The feature that sets this site apart is a tryptophan on a strand, with a second tryptophan nearby and charged residues on every side. The target is an SH3 domain-containing protein from Actinomycetes, and the binder is an antibody Fv, with a heavy chain (HC) and a light chain (LC). Every structure and every outcome below is a computed estimate, and only experiments could confirm them.

Target sequence: MFVLTCDHQIPNRPPLRVEVDDEVVVEHRTSDWPEFVFVTAYKGSGWVPARHLAIDGNTATVIRPYDTTELAARVGERVERIHNDAQSGWSWCRNDRGEEGWVPNRSLDQLN

Starting binder: VH: QVQLQQSGAELVKPGASVKLSCKASGYTFTSYSIHWVKQRPGQGLEWIGEIKPRRGKTNYNQIFEGKATLTVDKSSTTAYLQLSSLTSEDSAVYYCARNSFITDIMEYWGQGTSVTVSS VL: DIVMTQSPSSLTVTAGEKVTMTCKSSQSLFDDFYDSDLLTWYQQIPGQPPKLLIYWASNRYSGVPDRFTGSGSGTDFTLTISSVQAEDLAVYYCQNDLDKKATFGVGTKLELK

Predicted structure:
């Protein structure tokens, strides 16, 4: 069980789900998160960790699935951490309403 | 709440076909795979295959190629398992299950559909 | 194809005893990408569908009691129930999640005296 140490607000952009063998366009955008690249797919766009992609110039093939959904939460809220992606610095979490999404590891603290 | 509601029990004759349904709700249907699993009475679990609803892409256990056909209807958020050329060995409970994020861990299961092939 | 071997095929124990069962894969289940062993345990209570118990060797799924512990790595995995309860009467299945074919073990049946 984990608790939020600060609010996590999510982007307005709709979530993007990519699956293995999907083709995406890689776009240059700056980010506070150096492990991520911005991609555009048929049904949307979003930030995907570069290690999930086989990048060739300005296009890429997805080699591991990813979902860009983020979990909005407020300081003091409790969540279950389902998966810690240490490489990206984010964890996939679930709240008490059953909603799931990414939360930055720096915003989480473990409860004993 | 994620729910997988399966169709009712089937009593069918040898050589016929049957089409089982799995109605999904409580999540974005096109974002997750649906797996199908067979269990004969008193026996273990056999994986039949997986379907990814977005494009209808399937991955079958080789044993079930030619026996099972997986399809989806995105507008009704329903997955289907069709079994052809039924024999007594096809008498089993058939489960649908939704995978988790990242991997093919079967996180949510339907209640199962019993198929009885009676000669 | 990865073959999953479970042992023993059945166990009969007294309530409150510690139970250990094993799952062995024909190939390592370690995935460098996720830095994890992709082995999953399911519990199937008689007359019910299977339910997720332990994922990726050692992670307890939401709502699973603390008495259930998954351990092991590579090719050798263990499910331990520290103090067996009556509601733990079930068949326990392991599953490889490394390749694209969800291969199950044949199961270990747990019975109480």
């Amino acid at each position: 069980m984990f608790v939020l140490t600060c609010d996590h607000q999510i982007p307005n952009r709709p979530p993007l789900r990519v699956e293995v063998d999907d083709e995406v366009v890689v776009e240059h955008r700056t980010s506070d998160w150096p492990e991520f690249v911005f991609v555009t797919a048929y049904k949307g766009s979003g930030w995907v960790p570069a290690r999930h992609l086989a990048i060739d110039g300005n296009t890429a093939t997805v080699i591991r699935p990813y979902d860009t959904t983020e979990l909005a939460a407020r300081v003091g809220e409790r969540v279950e951490r389902i998966h810690n992606d240490a490489q990206s610095g984010w964890s996939w979490c679930r709240n008490d309403r059953g909603e799931e999404g990414w939360v930055p590891n720096r915003s989480l603290d473990q409860l004993n | 709440q994620v729910q997988l509601q399966q169709s009712g029990a089937e009593l069918v004759k040898p050589g016929a076909s049957v089409k089982l349904s799995c109605k999904a709700s409580g999540y974005t249907f096109t974002s997750y795979s649906i797996h199908w699993v067979k269990q004969r009475p008193g026996q273990g679990l056999e994986w039949i295959g997986e379907i990814k609803p977005r494009r209808g892409k399937t991955n079958y256990n080789q044993i079930f190629e030619g026996k099972a056909t997986l399809t989806v209807d995105k507008s009704s958020t329903t997955a289907y398992l069709q079994l052809s050329s039924l024999t007594s060995e096809d008498s089993a409970v058939y489960y649908c299950a939704r995978n988790s994020f990242i991997t093919d861990i079967m996180e949510y299961w339907g209640q199962g559909t019993s198929v009885t092939v009676s000669s | 194809d990865i073959v999953m071997t479970q042992s023993p095929s059945s166990l009969t124990v007294t309530a409150g005893e510690k139970v250990t069962m094993t799952c062995k894969s024909s190939q390592s289940l370690f995935d460098d990408f996720y830095d994890s062993d992709l082995l999953t345990w399911y519990q199937q209570i008689p007359g019910q569908p299977p339910k997720l118990l332990i994922y990726w060797a050692s992670n307890r799924y939401s709502g699973v009691p603390d008495r259930f512990t998954g351990s092991g790595s590579g090719t050798d995995f263990t499910l331990t129930i520290s103090s067996v309860q009556a509601e733990d009467l079930a068949v326990y299945y392991c599953q490889n999640d490394l390749d694209k074919k969800a291969t199950f073990g044949v199961g270990t049946k747990l019975e109480l005296k």

Residues are numbered sequentially along each chain. The tryptophans are target Trp92 and Trp102. Around them lie loop residues Arg17, Pro65, Tyr66 and Asp67. Acidic residues (Glu19, Asp21, Asp22) sit to one side, while Arg94, His83, Arg64 and Arg51 continue the surface elsewhere. In the starting model, HC Phe101 lay against both tryptophans, HC Arg54 and Arg55 formed salt bridges with target Asp22, and the light chain covered the region around target Arg51 and Arg64.

Trial 1 was LC phenylalanine 33 to leucine, in CDR-L1. The phenylalanine packed on target Arg51, His52 and Arg64, and its backbone hydrogen-bonded to Arg51. Against the starting design, the variant was predicted to lose on affinity, so the start remained the current lead. Leucine touched only target Ile63 and Arg64, and the salt bridge from HC Glu107 to target Arg94 disappeared as well. Leucine's smaller, non-aromatic side chain probably covers this patch less well.

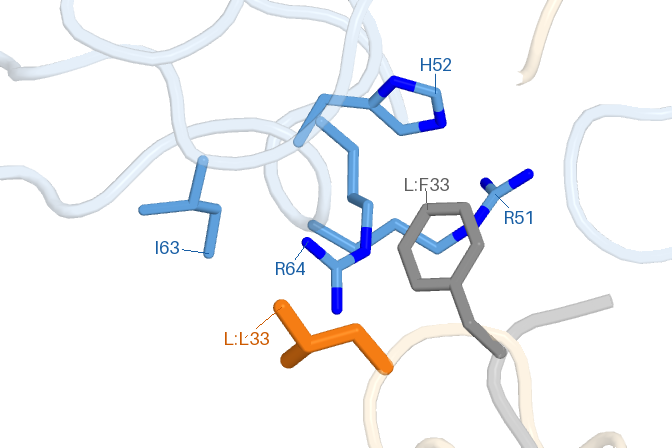
LC phenylalanine 33 to leucine, with the old side chain in gray, the new one in orange and target Arg51, His52, Ile63 and Arg64 in blue. The close-ups each come from a single predicted structure, whose polar contacts are dashed; the text goes by what most predictions agree on, which may be fewer bonds.

Trial 2 was HC phenylalanine 101 to glutamate, in CDR-H3. The phenylalanine packed on target Arg17, Tyr66, Asp67, Trp92 and Trp102. On this binder, the substitution was predicted to bind the target far more loosely, and the lead stood. The model could not place the variant reliably, so there are no new contacts to read. A likely reason is that a charged side chain is a poor replacement for an aromatic one between two tryptophans.

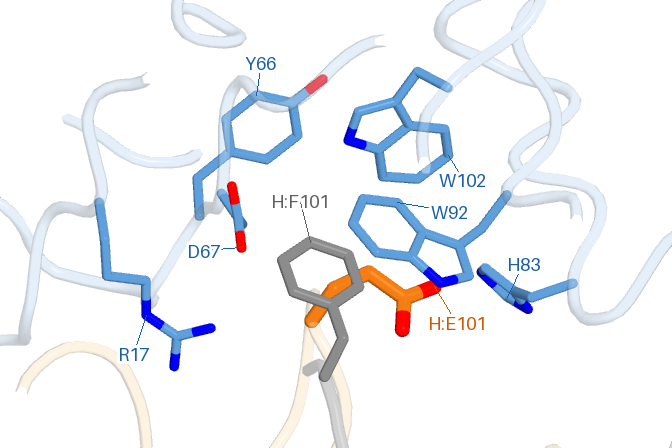
HC phenylalanine 101 to glutamate, near target Arg17, Tyr66, Asp67, His83, Trp92 and Trp102.

Trial 3 combined four substitutions: HC serine 31 to glutamine, HC isoleucine 102 to leucine, HC tyrosine 108 to lysine and LC tyrosine 55 to leucine. Ser31 made a backbone hydrogen bond to target Arg17, Ile102 packed on His83, Tyr108 only grazed Arg94 and Glu100, and the Tyr55 side chain hydrogen-bonded to the backbone of Ile82. The combined variant was, by prediction, a far weaker binder than the current lead, which was kept. No trustworthy placement emerged. Leucine 55 cannot make tyrosine's side-chain hydrogen bond, which may have contributed, but the four effects cannot be separated.

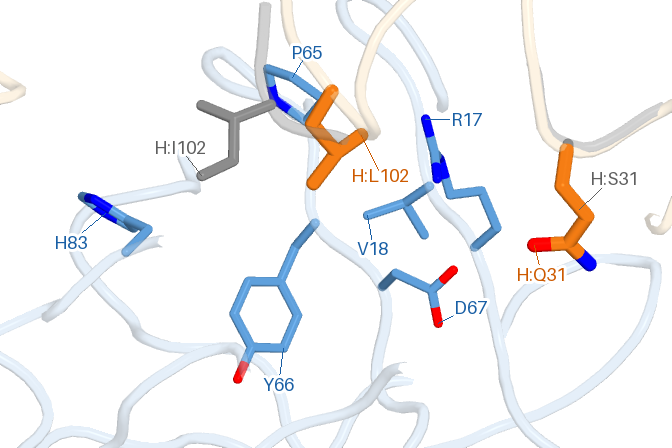
HC serine 31 to glutamine and HC isoleucine 102 to leucine, with the variant laid onto the earlier pose, near target Arg17, Val18, Pro65, Tyr66, Asp67 and His83.

Trial 4 was HC serine 31 to tyrosine, in CDR-H1. The serine's only listed contact was its backbone hydrogen bond to target Arg17. Against the current lead, the variant was predicted to win on affinity, and it became the new lead. The backbone bond stayed, and the tyrosine side chain now packed on Arg17 too. The likely gain is simply size: a large aromatic ring can lie against the arginine where serine could not.

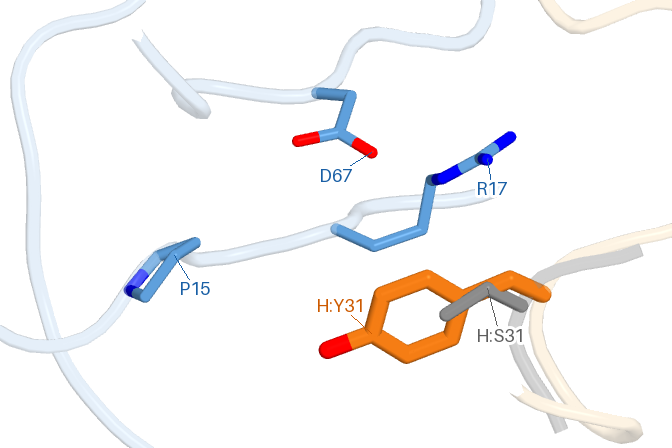
HC serine 31 to tyrosine, near target Pro15, Arg17 and Asp67.

Trial 5 was HC isoleucine 102 to proline, in CDR-H3. The isoleucine packed on target His83. With proline there, the binder was predicted to hold the target far more loosely, so the lead was unchanged. Proline made only a marginal contact with target Pro65, and the salt bridge between HC Lys57 and target Asp21 was lost. Proline's rigid ring may not suit the loop shape that the isoleucine allowed.

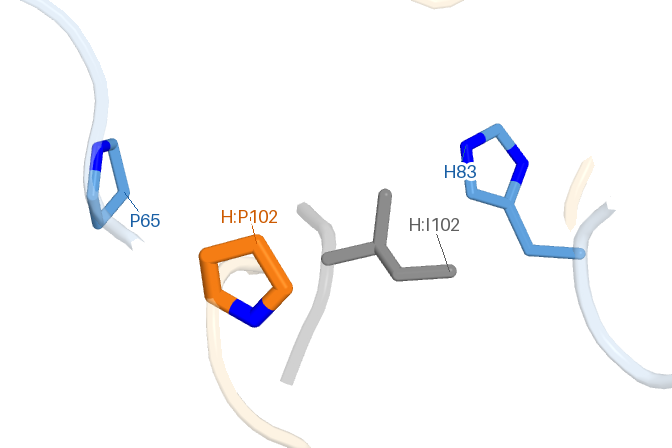
HC isoleucine 102 to proline, near target Pro65 and His83.

Trial 6 made four substitutions: HC tyrosine 31 to glutamine, HC arginine 55 to lysine, HC glutamate 107 to serine and LC phenylalanine 33 to aspartate. Tyr31 held target Arg17, Arg55 paired with Asp22, Glu107 paired with Arg94 despite lying close to Glu100, and Phe33 covered Arg51, His52 and Arg64. This variant was predicted to be a far weaker binder than the current lead, and it was dropped. Again the model gave no dependable pose. Serine 107 has no charge to offer Arg94, which may be part of the cause, though the set cannot be untangled.

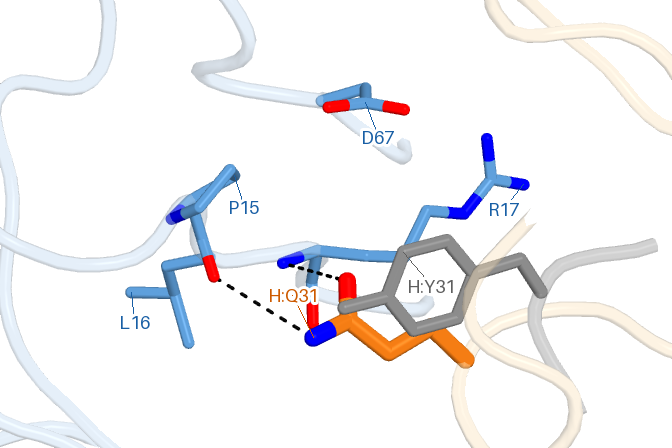
HC tyrosine 31 to glutamine, near target Pro15, Leu16, Arg17 and Asp67.

Trial 7 was HC lysine 52 to asparagine, in CDR-H2. The lysine had no lasting contact with the target. Against the current lead, the variant was predicted to lose on affinity, and the lead stayed. Asparagine actually gained a hydrogen bond to target Glu19, but the salt bridge from HC Lys57 to target Asp21 went missing. Removing a positive charge beside an acidic patch probably cost more than the new bond returned.

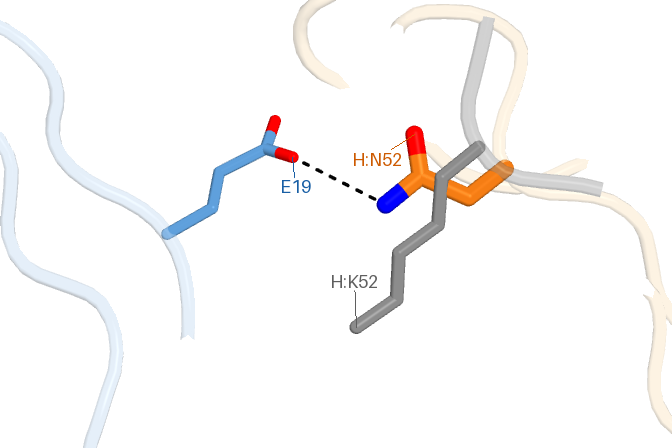
HC lysine 52 to asparagine, near target Glu19.

Trial 8 was HC tyrosine 31 to leucine. The tyrosine packed on target Arg17 and hydrogen-bonded to it through its backbone. With leucine, the binder was predicted to bind the target more tightly, and this became the new lead. Leucine kept both contacts. Elsewhere, HC Phe101 gave up its packing on target Trp92 and Trp102 and picked up Pro65. These contacts do not clearly explain the improvement.

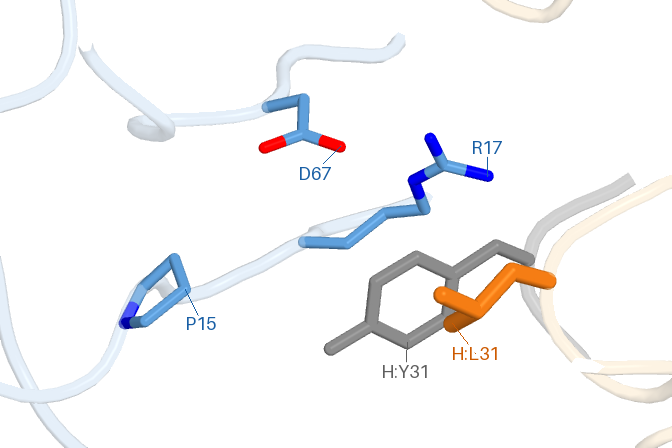
HC tyrosine 31 to leucine, near target Pro15, Arg17 and Asp67.

Trial 9 brought together HC leucine 31 to isoleucine, HC isoleucine 102 to leucine, LC tyrosine 34 to phenylalanine and LC serine 62 to glycine. Leu31 held target Arg17, Ile102 packed on His83 and Trp92, Tyr34 made slight contact with Arg64, Pro65 and His83, and Ser62 hydrogen-bonded to Glu80. The four-part variant was predicted to be a much weaker binder than the current lead, which was retained. The whole pose changed: Ile31 packed on Trp92, Leu102 moved to Pro65 and Tyr66, and Gly62 touched nothing lasting. Glycine has no side chain to replace serine's hydrogen bond, but no single substitution can be blamed.

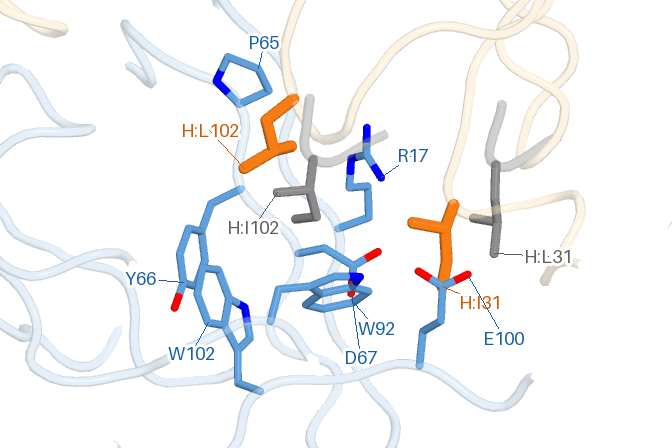
HC isoleucine 102 to leucine and HC leucine 31 to isoleucine, near target Arg17, Pro65, Tyr66, Asp67, Trp92, Glu100 and Trp102.

Trial 10 was LC tyrosine 61 to isoleucine, in CDR-L2. The tyrosine only brushed target Arg94. Against the current lead, the variant was predicted to lose heavily on affinity, and it was not carried forward. Isoleucine had no lasting contact and the pose shifted. HC Phe101 returned to Trp92 and Trp102 but left Arg17 and Pro65, while HC Arg54 lost a salt bridge with Glu19. So slight a contact does not explain so large a drop.

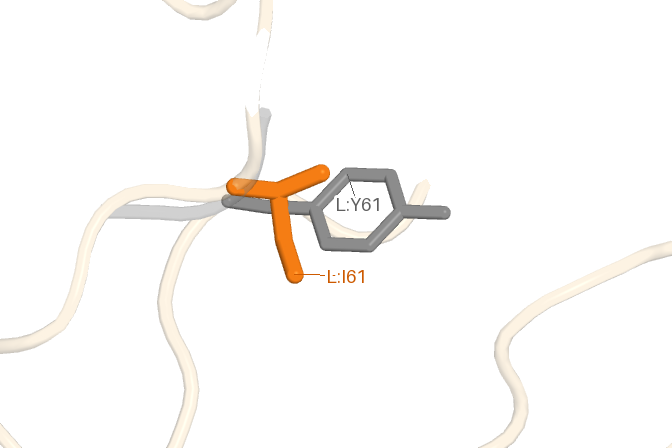
LC tyrosine 61 to isoleucine, with the old binder laid onto the new pose and no target residue close enough to be drawn.

Trial 11 was HC glutamate 107 to glycine, in CDR-H3. The glutamate formed a salt bridge with target Arg94, with Glu100 nearby as an unfavorable like charge. On this binder, glycine was predicted to give looser binding, leaving the lead in place. Glycine made no lasting contact, the pose shifted, and the HC Arg54 salt bridge with Glu19 was lost. The likeliest reason is the missing negative charge opposite Arg94, which seems to have been worth more than relief from Glu100.

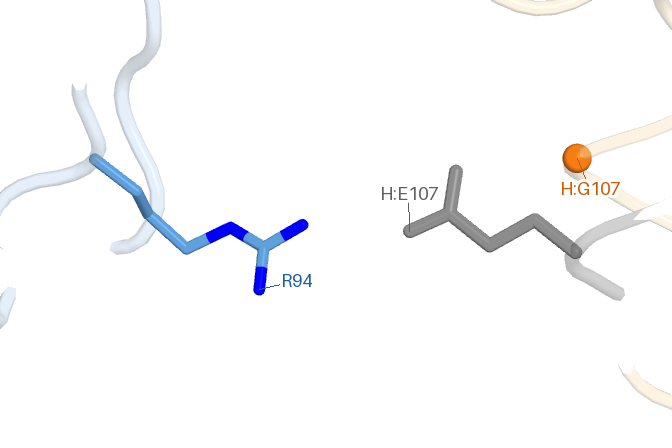
HC glutamate 107 to glycine, near target Arg94.

Trial 12 combined HC tyrosine 32 to methionine, HC isoleucine 102 to valine, LC phenylalanine 33 to valine and LC tyrosine 61 to aspartate. Tyr32 lightly touched target Arg17, Ile102 packed on His83 and Trp92, Phe33 covered Arg51, His52 and Arg64, and Tyr61 skimmed Arg94. The combination was predicted to be a far weaker binder than the current lead, which held. It had no reliable pose. Three of the four substitutions removed an aromatic ring, and that lost surface may matter, but their shares are unknown.

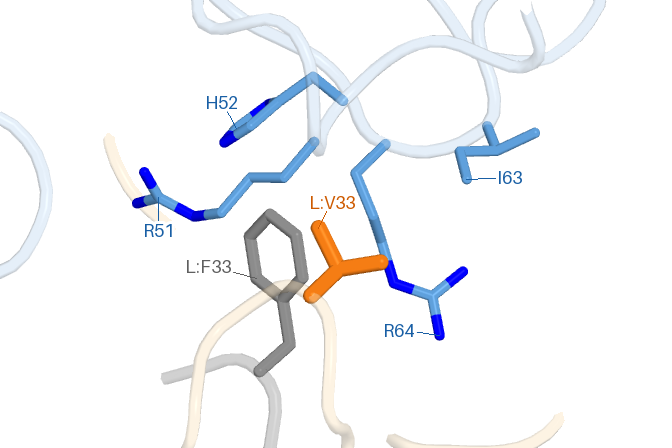
LC phenylalanine 33 to valine, near target Arg51, His52, Ile63 and Arg64.

Trial 13 joined HC leucine 31 to tyrosine, HC threonine 103 to isoleucine, LC aspartate 99 to serine and LC lysine 101 to proline. Leu31 held target Arg17, Thr103 made a faint contact with Ile82, and the two CDR-L3 residues had no lasting contact. Against the current lead, the variant was predicted to win on affinity, and all four substitutions were carried forward. Tyr31 kept both contacts with Arg17, Ile103 packed on Ile82 and His83, and the CDR-L3 positions still touched nothing. The new greasy contact at 103 is a plausible contributor, but this trial alone cannot assign credit.

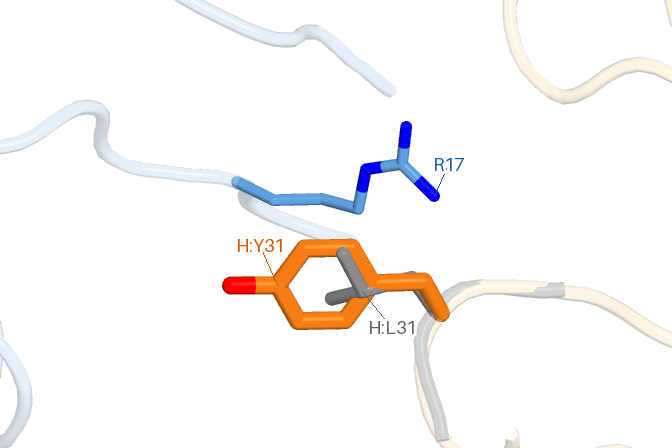
HC leucine 31 to tyrosine, near target Arg17.

Trial 14 was HC isoleucine 103 to methionine, in CDR-H3. The isoleucine packed on target Ile82 and His83. With methionine, the binder was predicted to bind more loosely, so the lead did not change. Methionine kept Ile82 but lost His83. Its longer, more flexible side chain may fit less snugly here.

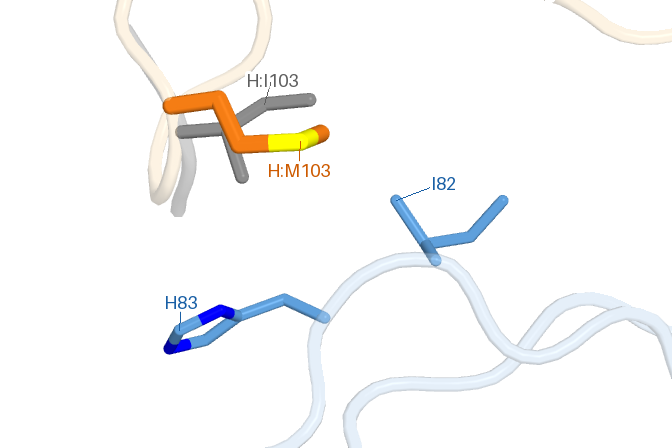
HC isoleucine 103 to methionine, near target Ile82 and His83.

Trial 15 was HC isoleucine 103 to threonine, undoing one part of the earlier set of four while leaving the isoleucine's partners in place. Those contacts were again target Ile82 and His83. The threonine variant was predicted to be a weaker binder than the current lead, which remained. Threonine had no lasting contact, and LC Ser62 lost its hydrogen bond to Arg94. This isolates position 103: in this background, the predictions prefer isoleucine, probably because it is larger and more hydrophobic.

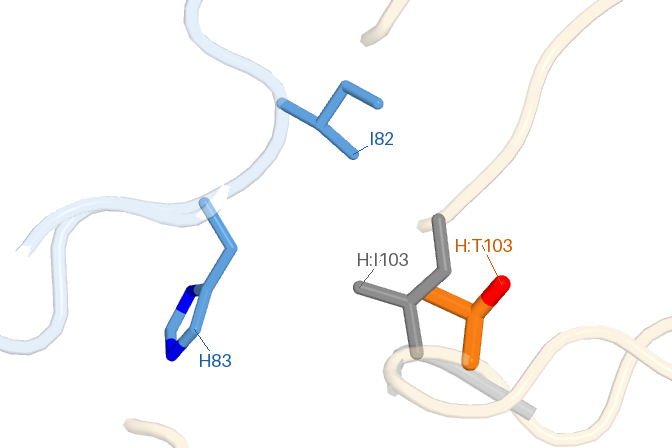
HC isoleucine 103 to threonine, near target Ile82 and His83.

Trial 16 made four substitutions: HC tyrosine 31 to lysine, LC aspartate 31 to asparagine, LC tyrosine 34 to histidine and LC tyrosine 55 to valine. HC Tyr31 held target Arg17, LC Asp31 formed a salt bridge with Arg64, Tyr34 had slight contact with Arg64, Pro65 and His83, and Tyr55 packed on Ile82 and hydrogen-bonded to its backbone. Against the current lead, the variant was predicted to lose badly on affinity, and it was set aside. The model found no dependable pose. Lysine would put a positive charge by Arg17, one possible problem among four.

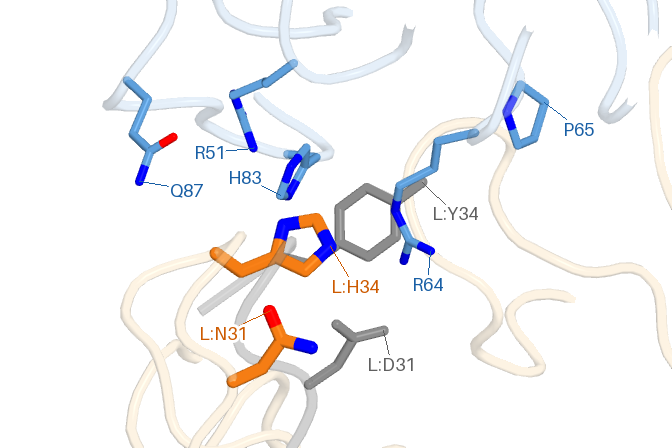
LC tyrosine 34 to histidine and LC aspartate 31 to asparagine, near target Arg51, Arg64, Pro65, His83 and Gln87.

Trial 17 was HC phenylalanine 101 to tyrosine. The phenylalanine packed on target Arg17, Glu19, Pro65, Tyr66 and Asp67. With tyrosine, the binder was predicted to bind the target more loosely, and the lead was kept. Tyrosine packed on Trp92 and Trp102 and hydrogen-bonded to the backbone of Asp67. In exchange, HC Ile103 lost His83, and LC Ser62 lost its hydrogen bonds to Glu80 and Arg94. The added hydroxyl may have bought local contacts at the expense of the rest of the interface.

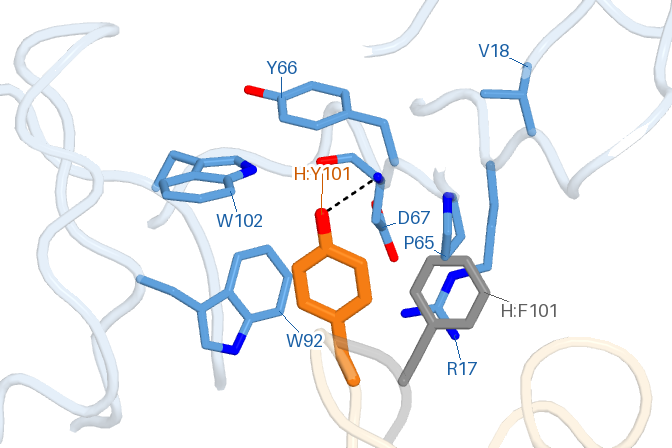
HC phenylalanine 101 to tyrosine, near target Arg17, Val18, Pro65, Tyr66, Asp67, Trp92 and Trp102.

That was the last trial. The best design overall was the variant from trial 13, predicted to bind far more strongly than the start. It differs by HC Tyr31, HC Ile103, LC Ser99 and LC Pro101.

Final binder: VH: QVQLQQSGAELVKPGASVKLSCKASGYTFTYYSIHWVKQRPGQGLEWIGEIKPRRGKTNYNQIFEGKATLTVDKSSTTAYLQLSSLTSEDSAVYYCARNSFIIDIMEYWGQGTSVTVSS VL: DIVMTQSPSSLTVTAGEKVTMTCKSSQSLFDDFYDSDLLTWYQQIPGQPPKLLIYWASNRYSGVPDRFTGSGSGTDFTLTISSVQAEDLAVYYCQNDLSKPATFGVGTKLELK

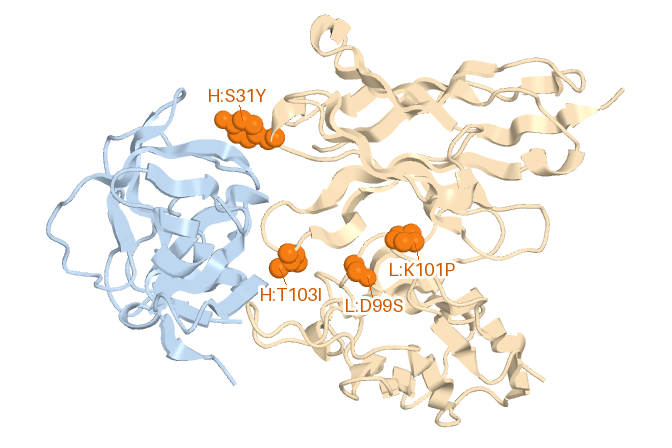
The whole final complex, with the target in pale blue, the binder in pale orange and the side chains that differ from the start as orange spheres.

What does this target want from a binder? At the center, the predictions favor phenylalanine at HC 101: glutamate did far worse and even tyrosine did worse. More contact with the tryptophans was not a reliable sign of a better design. Next to it, they favor isoleucine at HC 103 over threonine or methionine, and isoleucine at HC 102 over proline. Leucine and valine at 102 appeared only in failed combinations, so they remain unresolved.

At HC 31, facing target Arg17, tyrosine beat serine and leucine then beat tyrosine. Tyrosine returned only as part of a set, so the choice between those two is open. Glutamine, isoleucine and lysine fared badly there, but always in company.

Charge should complement the target. The predictions favor keeping glutamate at HC 107 opposite Arg94, and lysine at HC 52 near the acidic patch. HC Arg54, Arg55 and Lys57 form salt bridges with that patch in the final model, though none was tested alone.

On the light chain, phenylalanine at 33 was favored over leucine, and tyrosine at 61 strongly over isoleucine, despite its slight contact. Asp31, Tyr55 and Ser62 make polar contacts worth preserving, but changes to them were only tried in groups. The CDR-L3 changes touch nothing, and their value is unknown. Above all, the predictions caution against putting charge in place of the central aromatic, trimming the greasy side chains around it, or removing charges that already have a partner.